Q: The target is the Roadblock/LAMTOR2 domain-containing protein from Thiosocius teredinicola.

Target sequence: MNAKSNVKEVMNKKLKPILSELRNFSNDIEAAAVMSRDGINIASVMDDTVDPDRLGAMCASLLSLGDKTSAELKRGKLKQVLIEGEQGCILMVQIGQRAVLAVVSKPTSNLGMVFLEAKKTVKTIIDSKLI

Starting nanobody, numbered sequentially along the chain: QVQLVESGGGLVQPGGSLRLSCAASGFTISDYFNYWVRQAPGKGPEWLSHMTPDGSDIKYTDSVKGRFTISRDNAKNTLYLQMNSLKPDDTAVYYCVAVDPIDVDLMYWGQGTQVTVSS

This is the structural model for those sequences.
Amino acid sequence: MNAKSNVKEVMNKKLKPILSELRNFSNDIEAAAVMSRDGINIASVMDDTVDPDRLGAMCASLLSLGDKTSAELKRGKLKQVLIEGEQGCILMVQIGQRAVLAVVSKPTSNLGMVFLEAKKTVKTIIDSKLI
Amino acid sequence: QVQLVESGGGLVQPGGSLRLSCAASGFTISDYFNYWVRQAPGKGPEWLSHMTPDGSDIKYTDSVKGRFTISRDNAKNTLYLQMNSLKPDDTAVYYCVAVDPIDVDLMYWGQGTQVTVSS
């Protein structure tokens, strides 16, 4: 029995249904992932065109810079980061102090609903006490 | 200071029972996956049982299933292993281990407690 792989498998099995519900909320949501702030993928729902390790690494860098920016400008602890591009958005929402929910979406006229659903998902994950 | 301390080991006759305790200090044990591991002389470690942070999933290896029971008292920050129907083959040092669900390389180990099952 390998404790590290067992922990990873259990975390994936418990988080994936939660992420699938988020992804199924809207056709505009293309991917969702829970990862550590250091970019370690914990669980994800995404197609084969997304490399979870690269997504994790890019998110970790953005969150690190976001933390420094928020502290420098005295805005406090970072809560979320939004990247809005011409072909959609990447939203990163803090899950407690050590994890983040990343959501990748198409261009949408209802970005506010994506935000709200992402925050509900974060609350569900926190309430599950897995993290 | 982060620490896991096992207690409750000792000498017991075959068929007897023991209850091991693992007290955590410096961190909340229910934030982690909790394991009991034993190591018999001349053998590699055997991972006996685990409990998830929320307590909802409990697993046992076949060699102890039905005889050993893992439990946790979150208010006392303490993990337990109830060992019944002990056999000489259960003789080992027993460790508790806490594994971080986010970064699995973060593990805390106790010092171990000796259990000897002998006539």
């Amino acid at each position: 029995m390998n404790a590290k792989s067992n922990v990873k498998e259990v975390m994936n099995k418990k988080l994936k249904p939660i992420l699938s519900e988020l992804r199924n909320f809207s056709n505009d949501i293309e991917a969702a992932a829970v990862m550590s702030r250091d970019g370690i993928n914990i669980a994800s729902v995404m197609d084969d065109t997304v490399d979870p390790d690269r997504l994790g690494a890019m998110c970790a860098s953005l969150l690190s810079l976001g933390d420094k920016t928020s502290a420098e400008l005295k805005r406090g602890k970072l809560k979320q980061v939004l990247i809005e591009g011409e072909q959609g958005c990447i939203l990163m929402v803090q899950i407690g102090q050590r994890a983040v929910l990343a959501v990748v979406s198409k261009p949408t006229s209802n970005l506010g609903m994506v935000f709200l659903e992402a925050k509900k998902t974060v609350k569900t994950i926190i309430d599950s006490k897995l993290i | 200071q982060v620490q896991l301390v096992e207690s409750g080991g000792g000498l017991v006759q075959p068929g007897g029972s023991l209850r091991l305790s693992c007290a955590a200090s410096g961190f909340t044990i229910s934030d982690y996956f909790n394991y009991w591991v034993r190591q018999a002389p001349g053998k590699g470690p055997e991972w006996l049982s685990h409990m998830t942070p929320d307590g909802s999933d409990i697993k046992y290896t076949d060699s102890v299933k039905g005889r050993f029971t893992i439990s946790r008292d979150n208010a006392k920050n303490t993990l337990y292993l109830q060992m019944n129907s002990l056999k000489p083959d259960d003789t080992a040092v027993y460790y508790c281990v806490a594994v971080d669900p986010i970064d699995v390389d973060l593990m805390y180990w106790g010092q171990g407690t000796q259990v000897t099952v002998s006539s």

A: All structures and binding effects here are model predictions, and experiments might show something different.

Q: What happens when the nanobody takes Phe33Leu, Tyr35Phe and Pro53Tyr?

A: In CDR1, Phe33 rests on the target's helical Val7, Val10 and Met11, while Tyr35 touches target Ala3 and Val7 and hydrogen-bonds to Asn6. Pro53, in CDR2, grazes target Lys129 and Leu130. This variant is expected to be a much weaker binder, with no reliable docking arrangement. Losing an aromatic ring at 33 and a hydroxyl at 35 could both contribute.

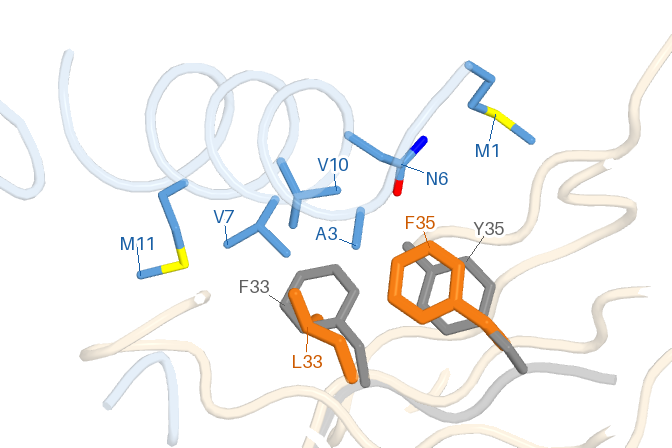
Tyr35Phe and Phe33Leu near target Asn6, Val7, Val10 and Met11, with old side chains gray, new ones orange and target residues blue. Throughout, dashed lines are the polar contacts of just the one model drawn; only those that persist from model to model count as bonds in the text.

Q: How about Phe33Leu with Asp57Thr and Val104Leu?

A: Besides Phe33's hydrophobic contacts, Asp57 in CDR2 brushes target Val10 and Lys14, and Val104 in CDR3 sits against target Lys4, Val7 and Lys8. Again, a much weaker binder is expected, and its placement is uncertain. Phe33Leu is the shared suspect, though the longer Leu104 might also crowd the helix.

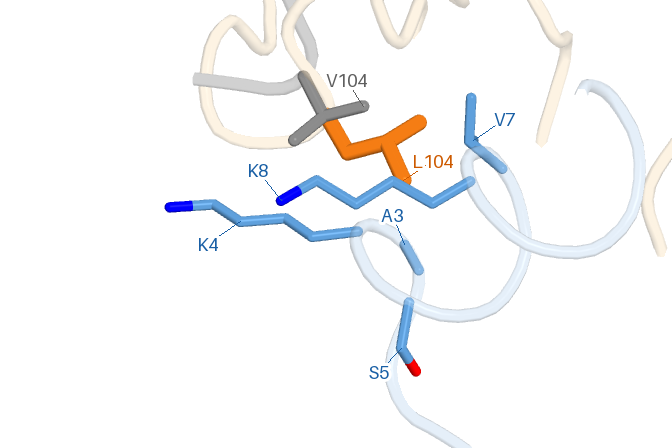
Val104Leu near target Lys4, Val7 and Lys8, with the variant overlaid on the earlier design's pose.

Q: And Tyr35Leu with Val99Arg?

A: Tyr35 supplies a hydrogen bond to target Asn6, and both it and Val99, in CDR3, touch target Val7. The pair is expected to make a far weaker binder, without a trustworthy pose. Leucine cannot form that bond, and arginine probably suits a hydrophobic site poorly.

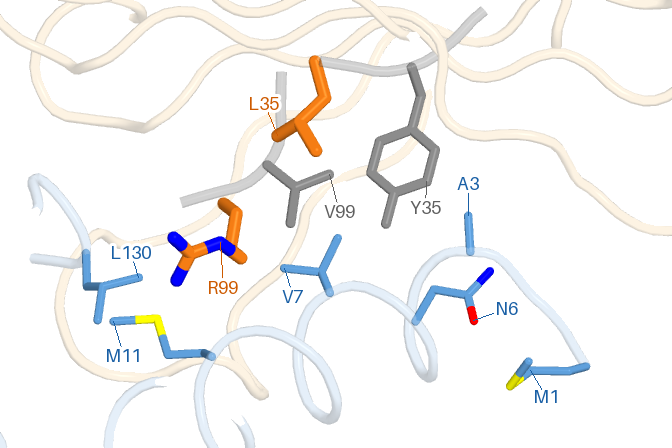
Tyr35Leu and Val99Arg near target Ala3, Asn6, Val7 and Met11.

Q: What do Thr52Asp, Asp54Gln and Ser56Asn do in CDR2?

A: Thr52 only skims target Val10 and Lys14, and Asp54 skims target Lys14 and residues 128 to 130. Ser56 hydrogen-bonds to that lysine. This variant is expected to be a stronger binder and becomes the current lead. Asp52 forms a salt bridge with target Lys14, to which Gln54 and Asn56 both hydrogen-bond. Gln54 also bonds to the backbone of target Ser128 and leans on Leu130. The unchanged Asp57 gains contact with target Val10 and a salt bridge to Lys13. Surrounding the lysines with acids and amides plausibly helps, though no single mutation can be credited.

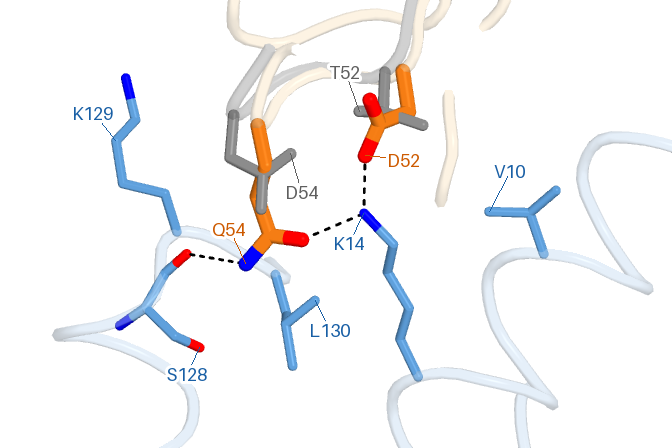
Asp54Gln and Thr52Asp near target Lys14, Ser128 and Leu130.

Q: From that lead, what about Phe33Tyr and Lys59Glu?

A: Phe33 covers target Val7, Val10 and Met11, while Lys59, in CDR2, lies near the like-charged target Lys13. The expectation is a much weaker binder, with no dependable pose. Reversing the charge looks helpful on paper, but tyrosine may force a hydroxyl into a nonpolar patch. Either mutation could be responsible.

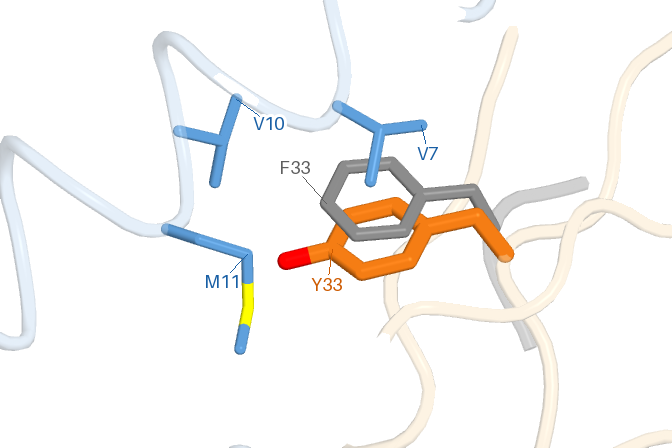
Phe33Tyr beside target Val7, Val10 and Met11.

Q: How do Ile102Leu and Asp105Glu fare in CDR3?

A: Ile102 lies against the target's strand residues Ser36, Ile42 and Arg98, plus Ile131 in a loop. Asp105 pairs with target Lys4. Together they are expected to give a stronger binder, which takes over as the current lead. Leu102 keeps those contacts except Ser36, and Glu105 retains the salt bridge while also lying along the lysine. Glutamate's extra reach may help, as may leucine's different branching.

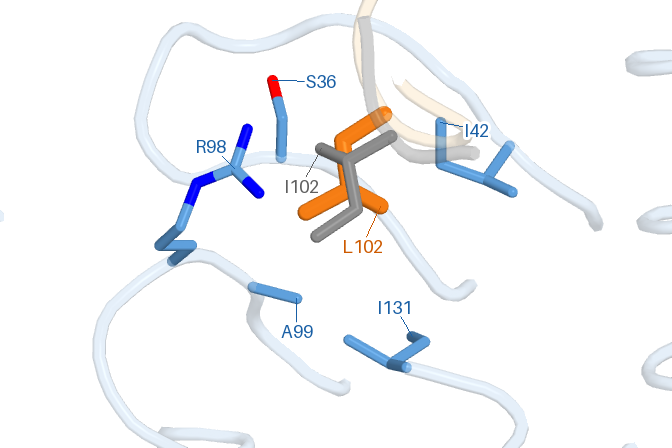
Ile102Leu among target Ser36, Ile42, Arg98 and Ile131.

Q: What follows from His50Asn and Leu106Ile?

A: In the current lead, His50 of CDR2 makes only glancing contact with target Met1, Asn6 and Val10, and Leu106 of CDR3 has no lasting target contact. A stronger binder is expected, so both mutations carry forward. Asn50 hydrogen-bonds to target Asn6, although the nanobody's Tyr35 and framework Trp47 lose touch with target Met1. The compact amide may fit Asn6 better. Ile106 still makes no steady contact, so any contribution from it is unexplained.

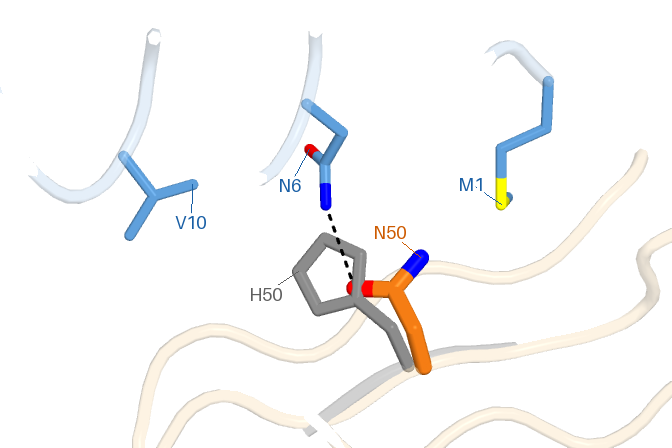
His50Asn near target Met1, Asn6 and Val10.

Q: What about Asp57Glu, Leu102Ile and Met107Glu?

A: Asp57 touches target Val10 and pairs with Lys13, Leu102 contacts target Ile42, Arg98 and Ile131, and Met107 in CDR3 lies on target Lys4. Compared with the current lead, this is expected to be a much weaker binder. Glu57 keeps its salt bridge and adds contacts, Ile102 regains target Ser36, and Lys59 pairs with target Glu9, but Glu107 hardly reaches Lys4. Losing methionine's packing may matter, though the contacts do not clearly explain so large a drop.

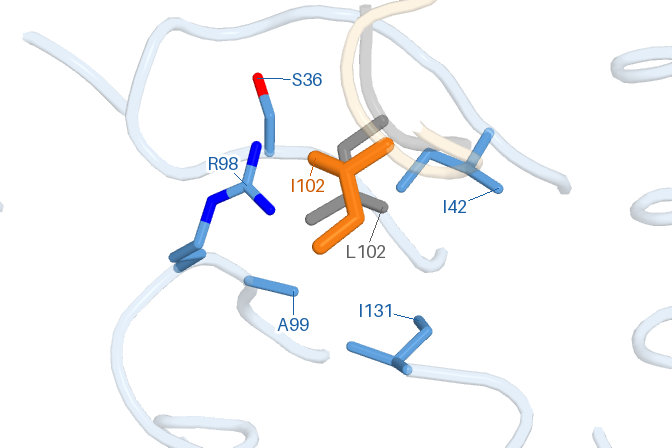
Leu102Ile among target Ser36, Ile42, Arg98 and Ile131.

Q: And Tyr35Trp, Val104Thr and Glu105Asp?

A: Tyr35 now hydrogen-bonds to target Asn6 and the backbone of Ala3. Val104 contacts target Lys4, Val7 and Lys8, and Glu105 both lies along and pairs with Lys4. These mutations are expected to yield a far weaker binder. Trp35 touches target Ala3 and Val7 but makes neither hydrogen bond, Thr104 loses Lys8, and Asp105 keeps only the salt bridge. Lys59 also loses a bond to target Asn6, and Val99 its contact with Val7. The bulky tryptophan may be displacing its neighbors.

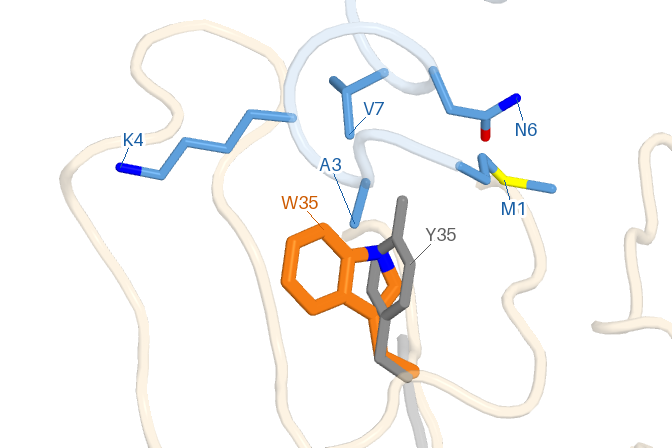
Tyr35Trp near target Ala3, Asn6 and Val7.

Q: What if Tyr35Trp comes with Gln54Asn instead?

A: Tyr35 has those two hydrogen bonds, and Gln54 links target Lys14, Ser128 and Leu130. Here too, a much weaker binder is expected. Trp35 again lacks both bonds, and the same Lys59 and Val99 contacts vanish, casting suspicion on tryptophan. The shorter Asn54 keeps the Ser128 backbone bond and touches Lys129, but loses Leu130 and Lys14. Asn56 lets go of that lysine too.

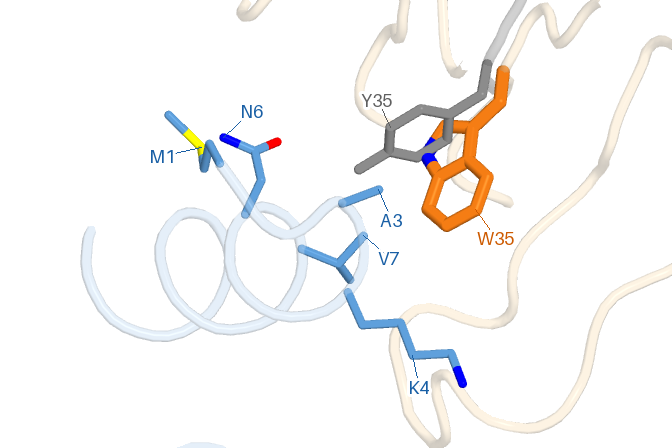
Tyr35Trp beside target Ala3, Lys4, Asn6 and Val7.

Q: How does Pro53Gln with Leu102Met turn out?

A: Pro53 only brushes target Lys129 and Leu130, while Leu102 nestles against target Ile42, Arg98 and Ile131. The variant is expected to be a considerably weaker binder. Gln53 bonds to the backbone of target Leu130, and Met102 adds Ser36 and Ala99. However, Gln54 loses target Leu130, and Asn56 and Lys59 lose their bonds to target Lys14 and Asn6. Proline's rigidity may help position CDR2, although methionine could share the blame.

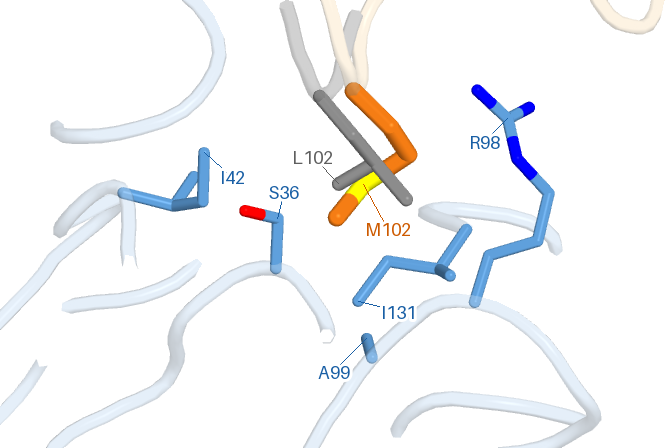
Leu102Met among target Ser36, Ile42, Arg98, Ala99 and Ile131.

Q: What about Leu102Gly and Glu105Asp?

A: Leu102 occupies the site around target Ile42 and Ile131, and Glu105 holds target Lys4. A far weaker binder is expected, with no convincing placement on the target. Glycine presumably leaves that site empty and loosens CDR3, while aspartate shortens the reach toward the lysine.

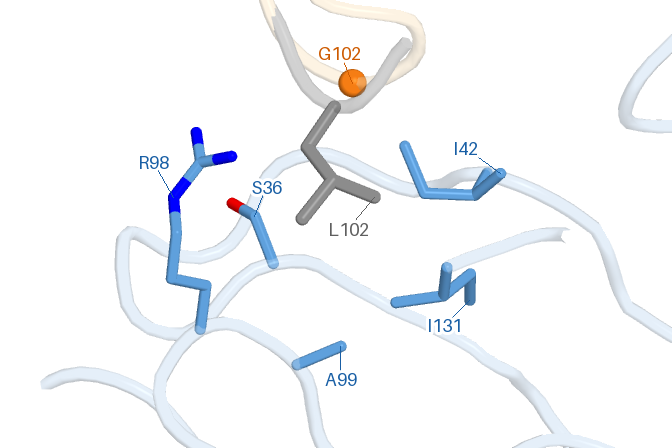
Leu102Gly near target Ile42, Arg98 and Ile131, with the variant overlaid on the earlier design's pose.

Q: And Pro53Lys with Lys59Arg?

A: Pro53 sits at the edge of target Lys129 and Leu130, and Lys59 touches and hydrogen-bonds to target Asn6. This combination is expected to be a much weaker binder. Lys53 bonds to the backbone of target Ile131. Arg59 trades Asn6 for a salt bridge with target Glu9, but also lies near the positive Lys13, and Val104 loses target Lys8. Repulsion, the lost Asn6 bond or the missing proline could outweigh the gains.

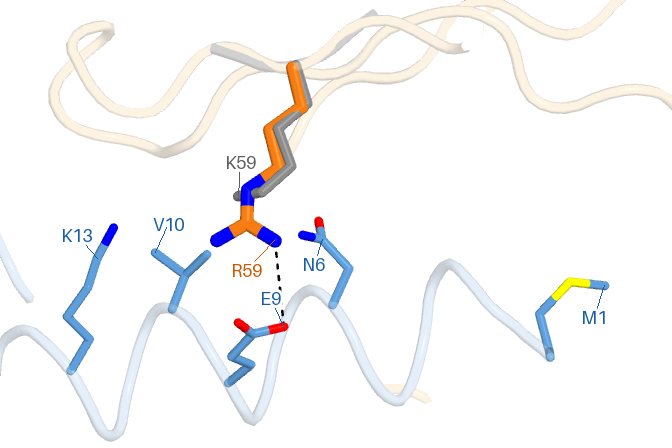
Lys59Arg near target Asn6, Glu9 and Lys13.

Q: What do Phe33Met and Leu102Tyr do?

A: Phe33 covers the target's Val7, Val10 and Met11, and Leu102 meets its Ile42, Arg98 and Ile131. Changing both is expected to produce a much weaker binder, for which no reliable pose emerges. Flexible methionine may be a poor substitute for a flat ring, and tyrosine may be too large at 102.

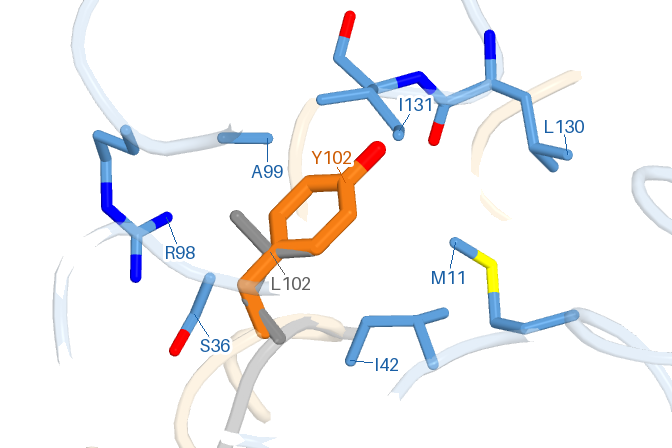
Leu102Tyr near target Ile42, Arg98 and Ile131, with the variant overlaid on the earlier design's pose.

Q: How about Phe33Ala and Asp57Glu?

A: Phe33 and Asp57 both touch target Val10, with Phe33 extending to Val7 and Met11 and Asp57 pairing with Lys13. The result is expected to be a far weaker binder. Ala33 merely grazes target Val7, and both Asn50 and Lys59 lose their bonds to target Asn6. Glu57 preserves its predecessor's contacts and adds target Lys14, so the missing ring is the likelier cause.

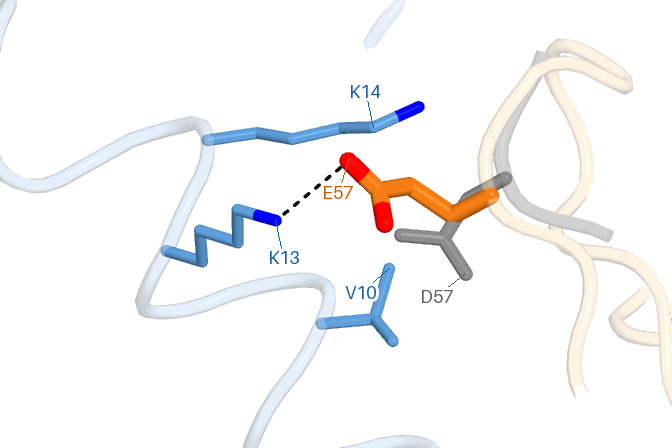
Asp57Glu near target Val10, Lys13 and Lys14.

Q: And Asp100Ile with Leu102Val?

A: Asp100, in CDR3, forms a salt bridge with target Arg98, which Leu102 also touches along with Ile42 and Ile131. A much weaker binder is expected. Val102 keeps the same partners, but Ile100 can only rest against the arginine. The nanobody's Asp103 leaves target Ile40 and sits near the like-charged target Asp38, while Lys59 and Val99 lose target Asn6 and Val7. The broken salt bridge and a shifted loop are plausible causes.

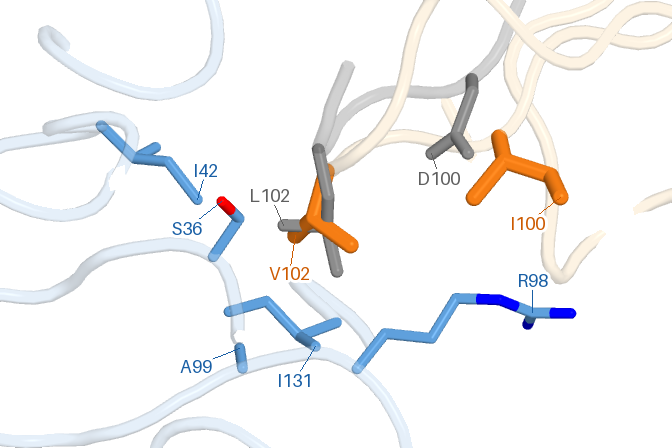
Leu102Val and Asp100Ile near target Ile42, Arg98 and Ile131.

Q: Which design comes out best overall?

A: The lead carrying His50Asn, Thr52Asp, Asp54Gln, Ser56Asn, Ile102Leu, Asp105Glu and Leu106Ile. It is expected to be a much stronger binder than the starting nanobody, and its interface is predicted with confidence.

Final sequence: QVQLVESGGGLVQPGGSLRLSCAASGFTISDYFNYWVRQAPGKGPEWLSNMDPQGNDIKYTDSVKGRFTISRDNAKNTLYLQMNSLKPDDTAVYYCVAVDPLDVEIMYWGQGTQVTVSS

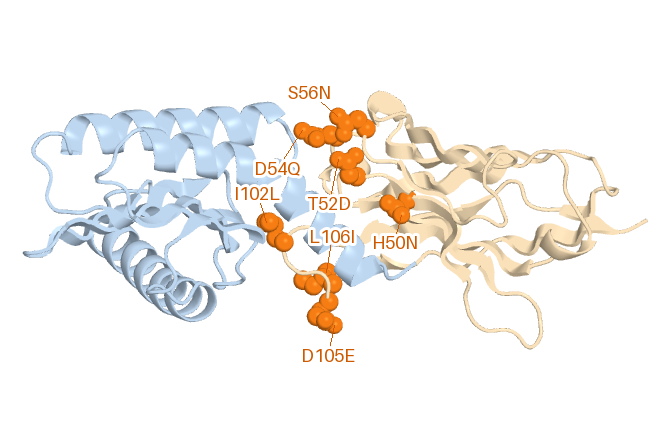
The whole final complex, with the target pale blue, the binder pale orange and side chains that differ from the start as orange spheres.

Q: What does this target want from a binder?

A: The predictions favor nonpolar cover for the helical patch at target Val7, Val10 and Met11, supplied by the nanobody's Phe33, Val99, Pro101 and Val104. A second site, around target Ile42, Arg98 and Ile131, suits a medium-sized aliphatic residue such as Leu102.

Around these sites, they favor acids facing the target's positive charges: Asp52 for Lys14, Asp57 for Lys13, Asp100 for Arg98 and Glu105 for Lys4, which Met107 also covers. Hydrogen bonds complete the fit, from Tyr35, Asn50 and Lys59 to target Asn6, and from Gln54 and Asn56 to target Lys14.

They argue against replacing Phe33, Tyr35 or Pro53, putting glycine or a bulky ring at 102, or giving up the acid at 100, although each was changed only alongside other mutations. Extra contacts are no guarantee of better predicted binding, especially when they come at the cost of the bonds to target Asn6 and Lys14.